# Editing a nanobody against an acyl-CoA dehydrogenase domain

The nanobody (VHH) covered a mostly helical surface of an acyl-CoA dehydrogenase domain-containing protein from Gammaproteobacteria. Aromatic and aliphatic side chains lay there beside several arginines, with short loops at the edges. The structures, and every gain, loss or neutral effect described here, were computed rather than measured.

Target sequence: SADQFTASYYKAIKRFRANFSRVSDMALGLLAGDLKRKEMLSGRLADIHAHLFIATEILKYYEAGQKTEAEQLHAKLALQKAFLNIQEAFWGLFD

Starting nanobody: EVQLVESGGGLVQAGGSLRLSCVASGITISSNLLAWYRQPPGNERDWVATIQNGRTLYADSVKGRFTVSRDNAKNTLYLQMNSLEPEDTATYYCWDQKTDIWGQGTLVTVSS

Structure prediction before any mutation:
């Protein structure tokens, strides 16, 4: 439901999706000139998108369950891992 | 309380130069992925340049003419714009990836 736990994670997902859109604009700006960097950037964007999908699915699974304290703890740990992966992917965009 | 404030825009003749500044407050930007975007009059916002940890990336339309840089001591992002063309006329915005915050923009007008 709309408890504080899930609300904060959906807010973070929304922020990362906006980030994804902004970085996708960079790939458009490279279309004519730097195909190698465009391909690398596109691959890193696909990784970010996959992690965003995973985070969303964790929240959906939690929302469909019984929302026990144990279920919330498991979801929290999985979400923290997914968000760490997303931020690390943004950090490494130019590596 | 987190803000990005652009400055340095103005009217310049074609072939001229300007340096834009984006001062951050309420956050430390030293390792953030930072970018400049621009919105030409009546058009959509376009990406211009990005900097992260010393690595830089430029849109094809500005490569070789614009240089993005950062001064960590001043918590400030810069855009050095050389060989300006009328097509560079736009409102320029800075953007911080970590916070997804934009500045309010600074207008650059390039006259022929």
């Amino acid at each position: 439901s709309a408890d504080q736990f899930t609300a904060s994670y959906y807010k973070a997902i929304k922020r990362f999706r906006a980030n994804f859109s902004r970085v996708s604009d960079m790939a458009l700006g490279l279309l004519a000139g730097d195909l190698k960097r465009k391909e690398m950037l596109s691959g890193r964007l696909a990784d970010i998108h996959a992690h965003l999908f995973i985070a969303t699915e964790i929240l959906k699974y939690y929302e469909a369950g019984q929302k026990t304290e144990a279920e919330q703890l498991h979801a929290k740990l999985a979400l923290q891992k997914a968000f760490l992966n997303i931020q690390e992917a943004f950090w490494g965009l130019f590596d | 309380e987190v803000q990005l404030v652009e400055s340095g825009g103005g009217l310049v003749q074609a072939g001229g130069s300007l340096r834009l500044s984006c001062v951050a407050s309420g956050i430390t930007i030293s390792s953030n992925l930072l970018a400049w975007y621009r919105q030409p009059p009546g058009n959509e916002r376009d990406w211009v340049a990005t900097i992260q940890n010393g690595r830089t990336l430029y849109a094809d339309s500005v490569k070789g003419r614009f240089t993005v840089s950062r001064d960590n001591a001043k918590n400030t992002l810069y855009l050095q714009m050389n060989s300006l063309e009328p097509e560079d006329t736009a409102t320029y915005y800075c953007w911080d990836q970590k916070t997804d915050i934009w500045g309010q923009g600074t207008l650059v007008t390039v006259s022929s």

Residues are numbered sequentially along each chain, not by an antibody scheme. All edits were made in the binder. Each round was compared with the working design, the best so far, which at first was the starting nanobody.

## Round 1: W95->N

The CDR3 edit W95->N produced a large predicted loss. The tryptophan had rested against target N19 and R22, whereas the variant could not be placed on the target with confidence. Asparagine is small and polar, and probably could not replace the broad ring as a support for the arginine side chain. The edit was dropped.

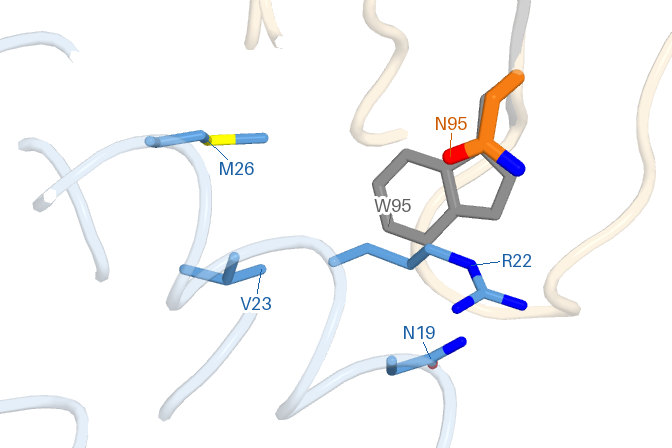
W95->N laid onto the earlier pose near target N19, R22, V23 and M26, with the old side chain gray, the new one orange and the target's residues blue. Only one of the repeated predictions is pictured each time, with dashes for its possible hydrogen bonds; only those that persist from model to model count as bonds in the text.

## Round 2: L57->E and Q97->D

Combining L57->E in CDR2 with Q97->D in CDR3 led to a large predicted loss. Binder L57 had lain against target L30, R37 and F94, while binder Q97 had hydrogen-bonded to target N19 and touched F90. No reliable binding arrangement emerged for the variant. Both edits put a carboxylate beside hydrophobic groups, where shedding water is costly, so either could have been responsible. Neither was kept.

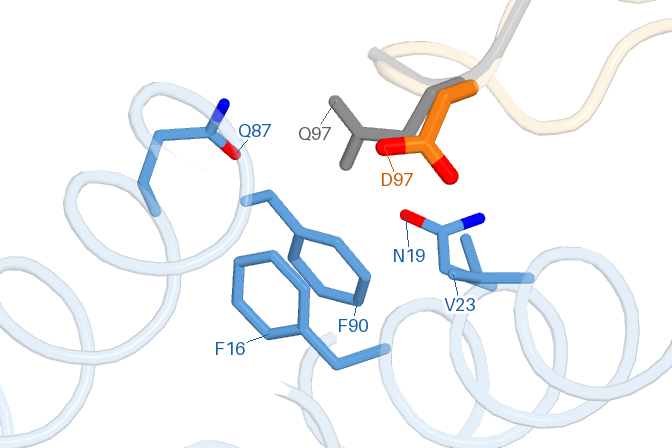
Q97->D laid onto the earlier pose, with target F16, N19, V23, Q87 and F90.

## Round 3: Q97->L

Q97->L left the prediction essentially unchanged. Leucine gave up the hydrogen bond to target N19, stayed against F90 and reached V23. The binder shifted, bringing its L33 onto target M26 and breaking the bond from its Y37 to the backbone of target R22, among other rearrangements. New hydrophobic contact may have offset the lost polar bonds. The working design retained Q97.

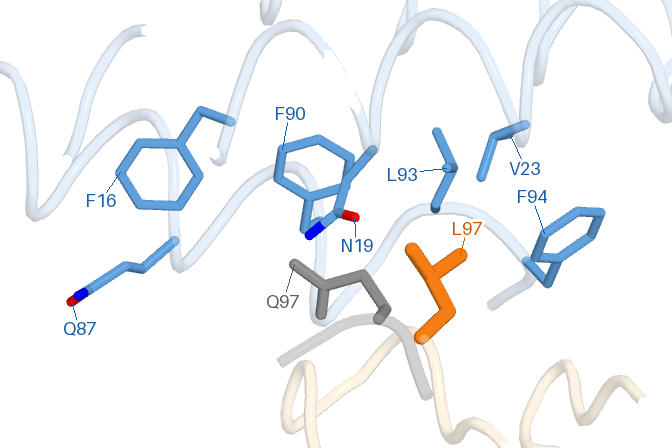
Q97->L among target residues including N19, V23, Q87 and F90.

## Round 4: S31->F and Y58->D

S31->F in CDR1 and Y58->D in CDR2 together gave a clear predicted gain. Binder S31 had sat against target W91, which the phenylalanine only grazed. Position 58 made marginal contact with target L30 both before and after. These contacts did not explain the gain, and neither edit could be credited alone. Both entered the working design.

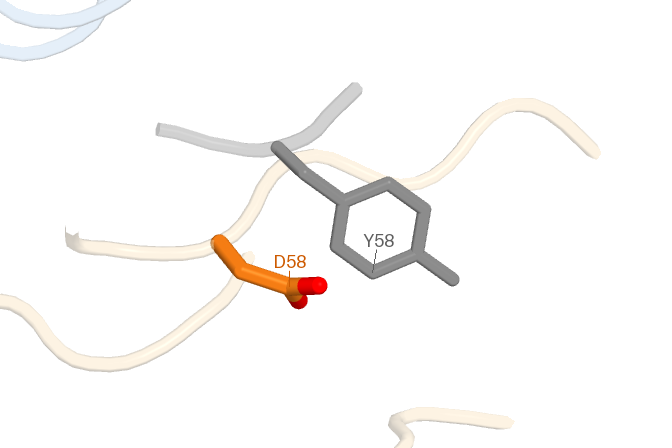
Y58->D, with no target residue near enough to be drawn.

## Round 5: F31->M and T50->R

A large predicted loss followed F31->M in CDR1 and T50->R in CDR2. Methionine, like phenylalanine, only brushed target W91. The arginine touched target M26 and F94, where threonine in the working design touched only M26. Elsewhere, binder L33 and W95 gained contact with target M26, but binder W47 left target L30, Q52 lost its bond to the backbone of target F90, and R55 no longer lay against target F94. A charge in this hydrophobic patch was a plausible cause, although the edits were not separated. Both were discarded.

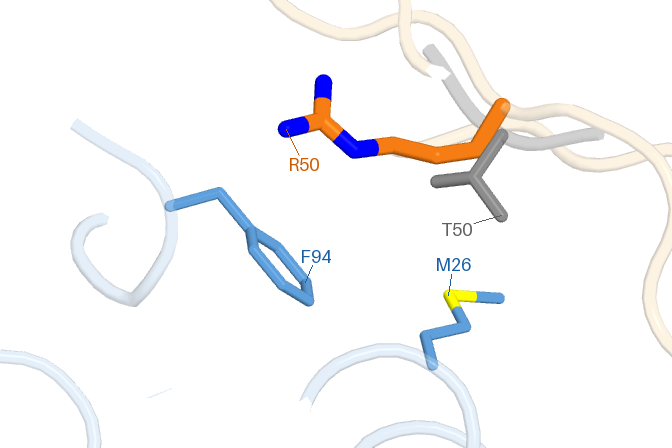
T50->R beside target M26 and F94.

## Round 6: N53->Y and D100->Y

With N53->Y in CDR2 and D100->Y in CDR3, the predicted loss was large. Binder N53 had hydrogen-bonded to target D95, and binder D100 had touched target R15 and formed a salt bridge with R22. The variant's position on the target was uncertain. Removing an acid from beside these arginines may have been costly, but so may the added bulk at either site. The working design stayed as it was.

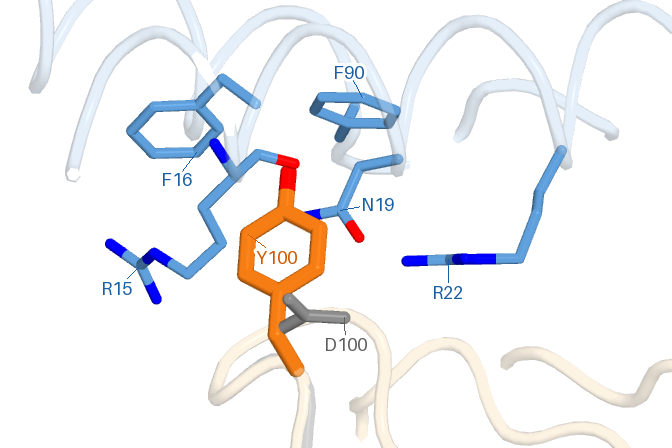
D100->Y laid onto the earlier pose, with target residues including R15, N19 and R22.

## Round 7: K98->A

The CDR3 edit K98->A was neutral in the prediction. Lysine and alanine both hydrogen-bonded to target R15 through their own backbone. That bond needs no particular side chain, which probably explains the tolerance. K98 stayed.

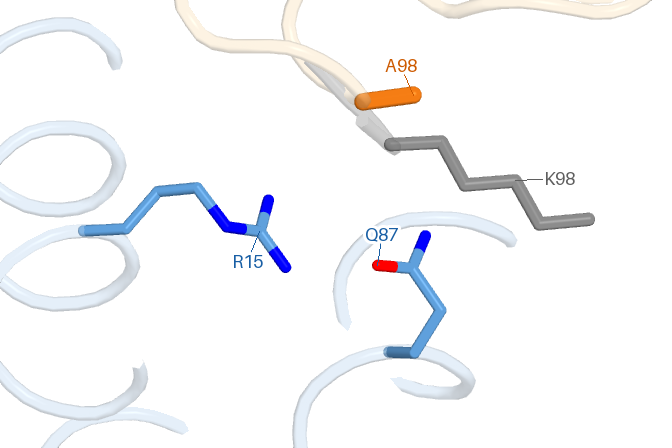
K98->A near target R15 and Q87.

## Round 8: D58->E

Lengthening the CDR2 acid with D58->E made no appreciable predicted difference. Either residue only skimmed target L30, consistent with a peripheral position. A close approach between the positive charges of binder R55 and target R37 disappeared without evident benefit. The edit was not adopted.

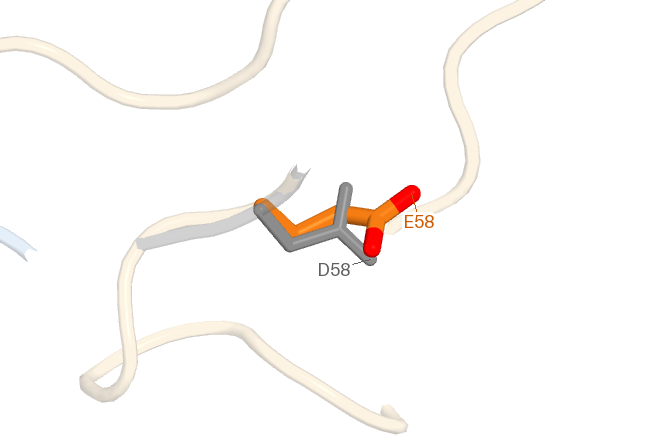
D58->E with the old binder laid onto the new pose and no target residue close enough to be drawn.

## Round 9: Q97->R

Q97->R brought a large predicted loss. In the working design, this glutamine bonded to target N19 through its backbone, hydrogen-bonded to target Q87 and leaned on F90. The arginine variant found no dependable placement. Since leucine had been tolerated earlier, the likely problem was arginine's length or charge, more than the removal of the amide. Glutamine was retained.

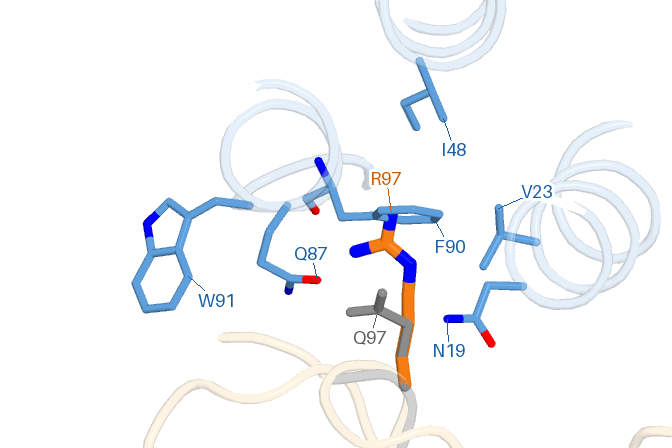
Q97->R laid onto the earlier pose, with target residues including N19, Q87, F90 and W91.

## Round 10: L57->M

Neither a predicted gain nor a loss came from L57->M in CDR2. Leucine had contacted target L30 and F94; methionine kept F94 and exchanged L30 for R37 and L41. Binder R55 again moved away from target R37. One sizeable hydrophobic side chain appeared to serve about as well as the other, and L57 remained.

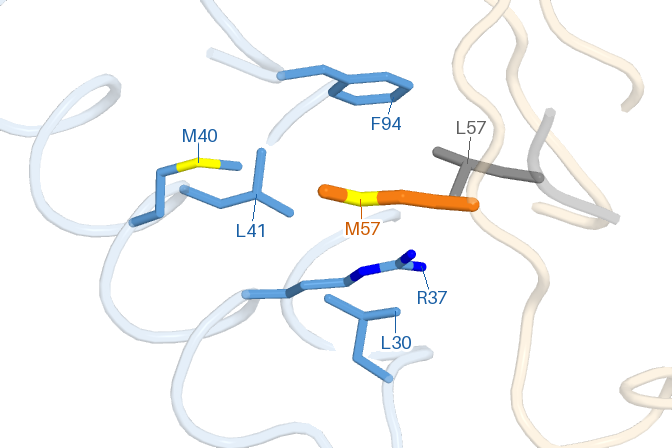
L57->M with target L30, R37, M40, L41 and F94.

## Round 11: F31->P

After the CDR1 edit F31->P, the prediction stayed about level. Proline sat against target W91 more fully than phenylalanine had. Binder N32 gained a hydrogen bond to that tryptophan, and binder K98 came into contact with it. The added contacts brought no advantage, but the result suggested that an aromatic ring was not essential at position 31. The edit was set aside.

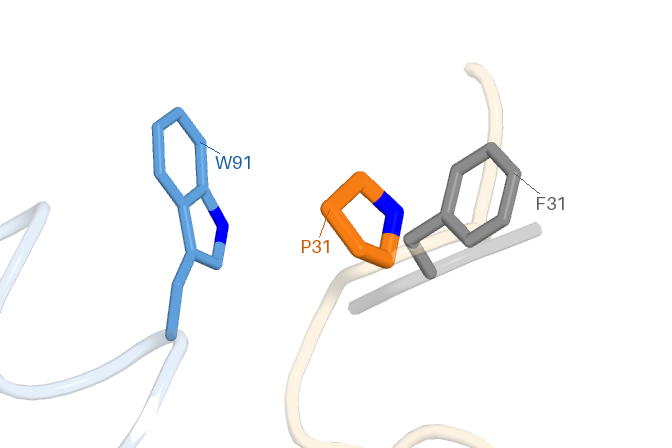
F31->P next to target W91.

## Round 12: T50->Y

T50->Y in CDR2 yielded a large predicted gain. Threonine had reached only target M26, while tyrosine lay against both M26 and F94. Binder L57 also gained contact with target M26, and binder N32 hydrogen-bonded to target W91. Binder R55 drew away from target R37, although binder D60 came close to the similarly charged target D34.

Arginine had reached the same target residues from position 50, so reach alone was an unlikely explanation. A flat, uncharged ring probably fitted better between a methionine and a phenylalanine. Y50 joined the working design.

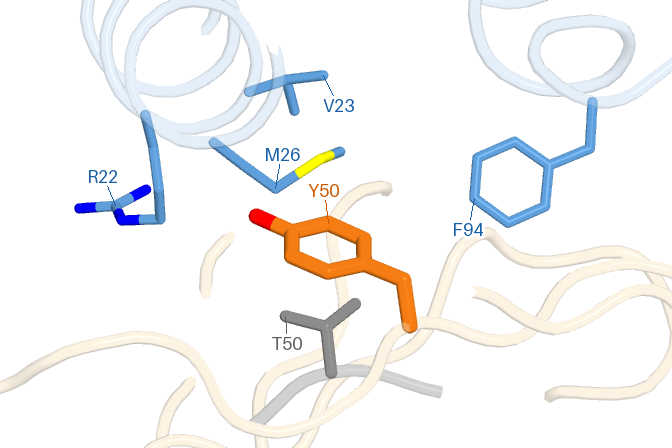
T50->Y with target R22, V23, M26 and F94.

## Round 13: L33->R

In CDR1, L33->R caused a large predicted loss. The leucine had nestled against target L93 and F94, and with arginine no convincing complex was obtained. A long, charged side chain was probably a poor partner for this nonpolar loop. The edit was rejected.

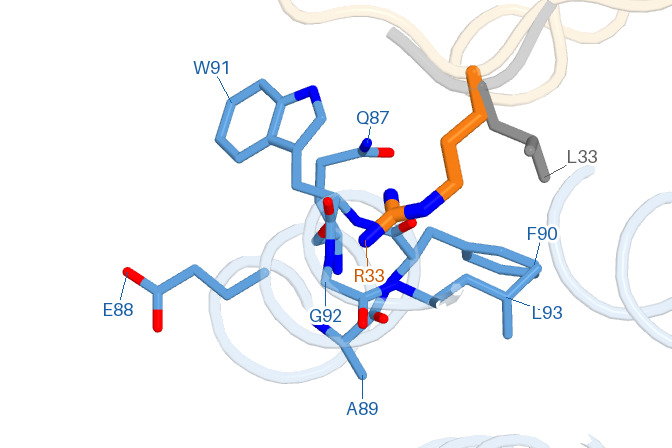
L33->R laid onto the earlier pose, with target residues including F90, W91, G92 and L93.

## Round 14: Q97->Y

The result of Q97->Y was a large predicted loss. Glutamine had bonded to target N19 and Q87 while lying against N19 and F90; the tyrosine variant could not be positioned reliably. Considered with leucine and arginine, this suggested a site with room for a medium-sized side chain but little more. Q97 was kept.

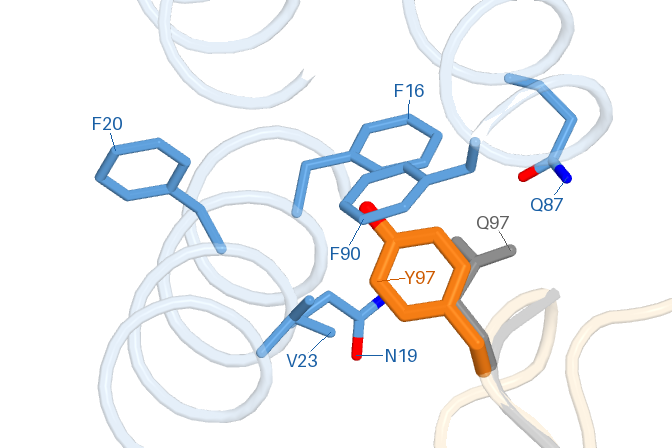
Q97->Y laid onto the earlier pose, with target residues including F16, N19, Q87 and F90.

## Round 15: Q52->K and Q97->R

Pairing Q52->K in CDR2 with Q97->R in CDR3 resulted in a large predicted loss. Binder Q52 had hydrogen-bonded to the backbone of target F90, W91, L93 and F94, and binder Q97 had engaged target N19, Q87 and F90. The variant's binding mode was unresolved. Lysine cannot both donate and accept hydrogen bonds as an amide does, but Q97->R had already caused a large loss alone, so the cost of Q52->K remained unknown. Neither edit was carried forward.

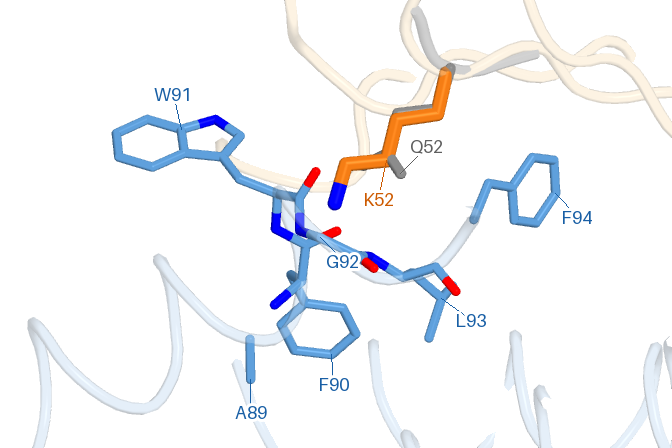
Q52->K laid onto the earlier pose, with target A89, F90, W91, G92, L93 and F94.

## Round 16: Y50->W

Enlarging the CDR2 ring with Y50->W gave a large predicted loss. Tryptophan kept tyrosine's contacts with target M26 and F94 and added V23. However, binder N32 lost its bond to target W91, binder L33 left target F94, and binder Y37 left target R22. The bigger ring may have wedged the surfaces apart. Y50 stayed in place.

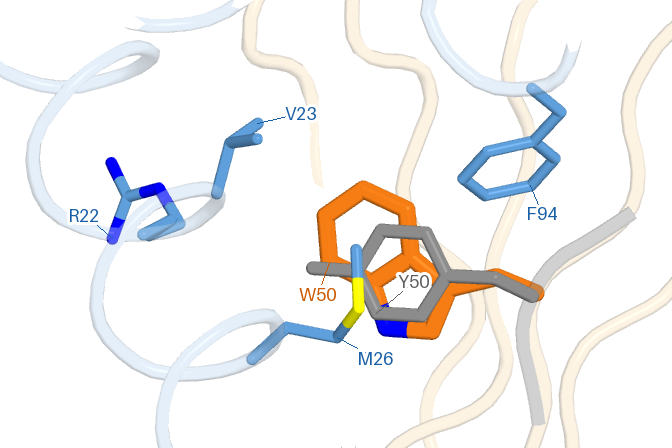
Y50->W with target R22, V23, M26 and F94.

## Round 17: L57->V and T99->I

L57->V in CDR2 with T99->I in CDR3 showed a clear predicted loss. Leucine had spanned target M26, L30, R37 and F94, whereas valine touched only G29. Position 99 had little contact with target R15 in either form. Binder Q97 added a hydrogen bond to target N19, but binder N32 and Q52 lost contacts at the target W91 side chain, and binder R55 returned toward target R37. The shorter side chain at 57 was the likelier cause, though it was not tested alone. Both edits were dropped.

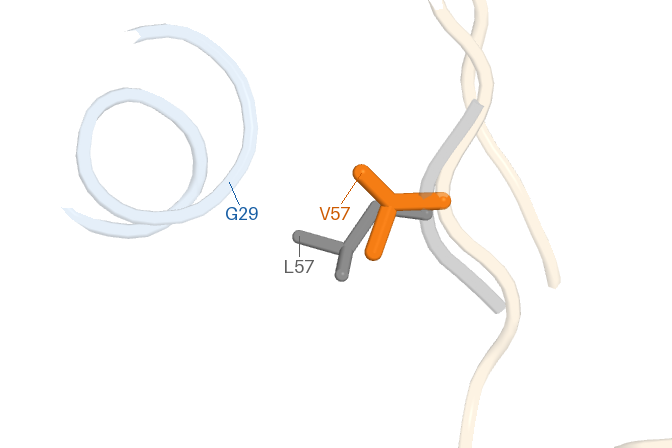
L57->V near target G29, with the old binder laid onto the new pose.

## The final design

The best design was the one from round 12, carrying S31->F, Y58->D and T50->Y. It showed a large predicted gain over the starting nanobody, and its interface was modelled with confidence.

Final sequence: EVQLVESGGGLVQAGGSLRLSCVASGITISFNLLAWYRQPPGNERDWVAYIQNGRTLDADSVKGRFTVSRDNAKNTLYLQMNSLEPEDTATYYCWDQKTDIWGQGTLVTVSS

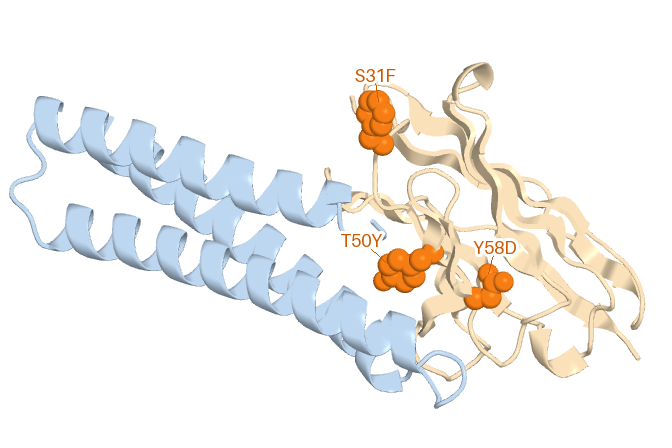
The whole final complex, with the target pale blue, the binder pale orange and the side chains that differ from the start as orange spheres.

## What this target wants from a binder

The predictions favored well-fitted hydrophobic cover over target M26, L30, L93 and F94. Tyrosine suited binder position 50 better than the smaller threonine or larger tryptophan. Leucine served at 33, and leucine or methionine at 57, with framework W47 completing the patch.

Around target R15, N19 and R22, the favored design kept binder W95 against R22 and D100 in a salt bridge with it. Position 97 accepted a medium-sized, uncharged glutamine or leucine beside target F90. Binder Q52 bonded to the backbone of the target's F90 to F94 stretch, although neither its contribution nor that of D100 was isolated. Binder positions 31, 58 and 98 tolerated the single edits tried.

The predictions argued against shrinking binder W95, putting a charge at 33, or adding bulk at 97 or beyond tyrosine at 50. Charges at 50 and 57 and a short side chain at 57 also appeared unfavorable, but only on the evidence of paired edits.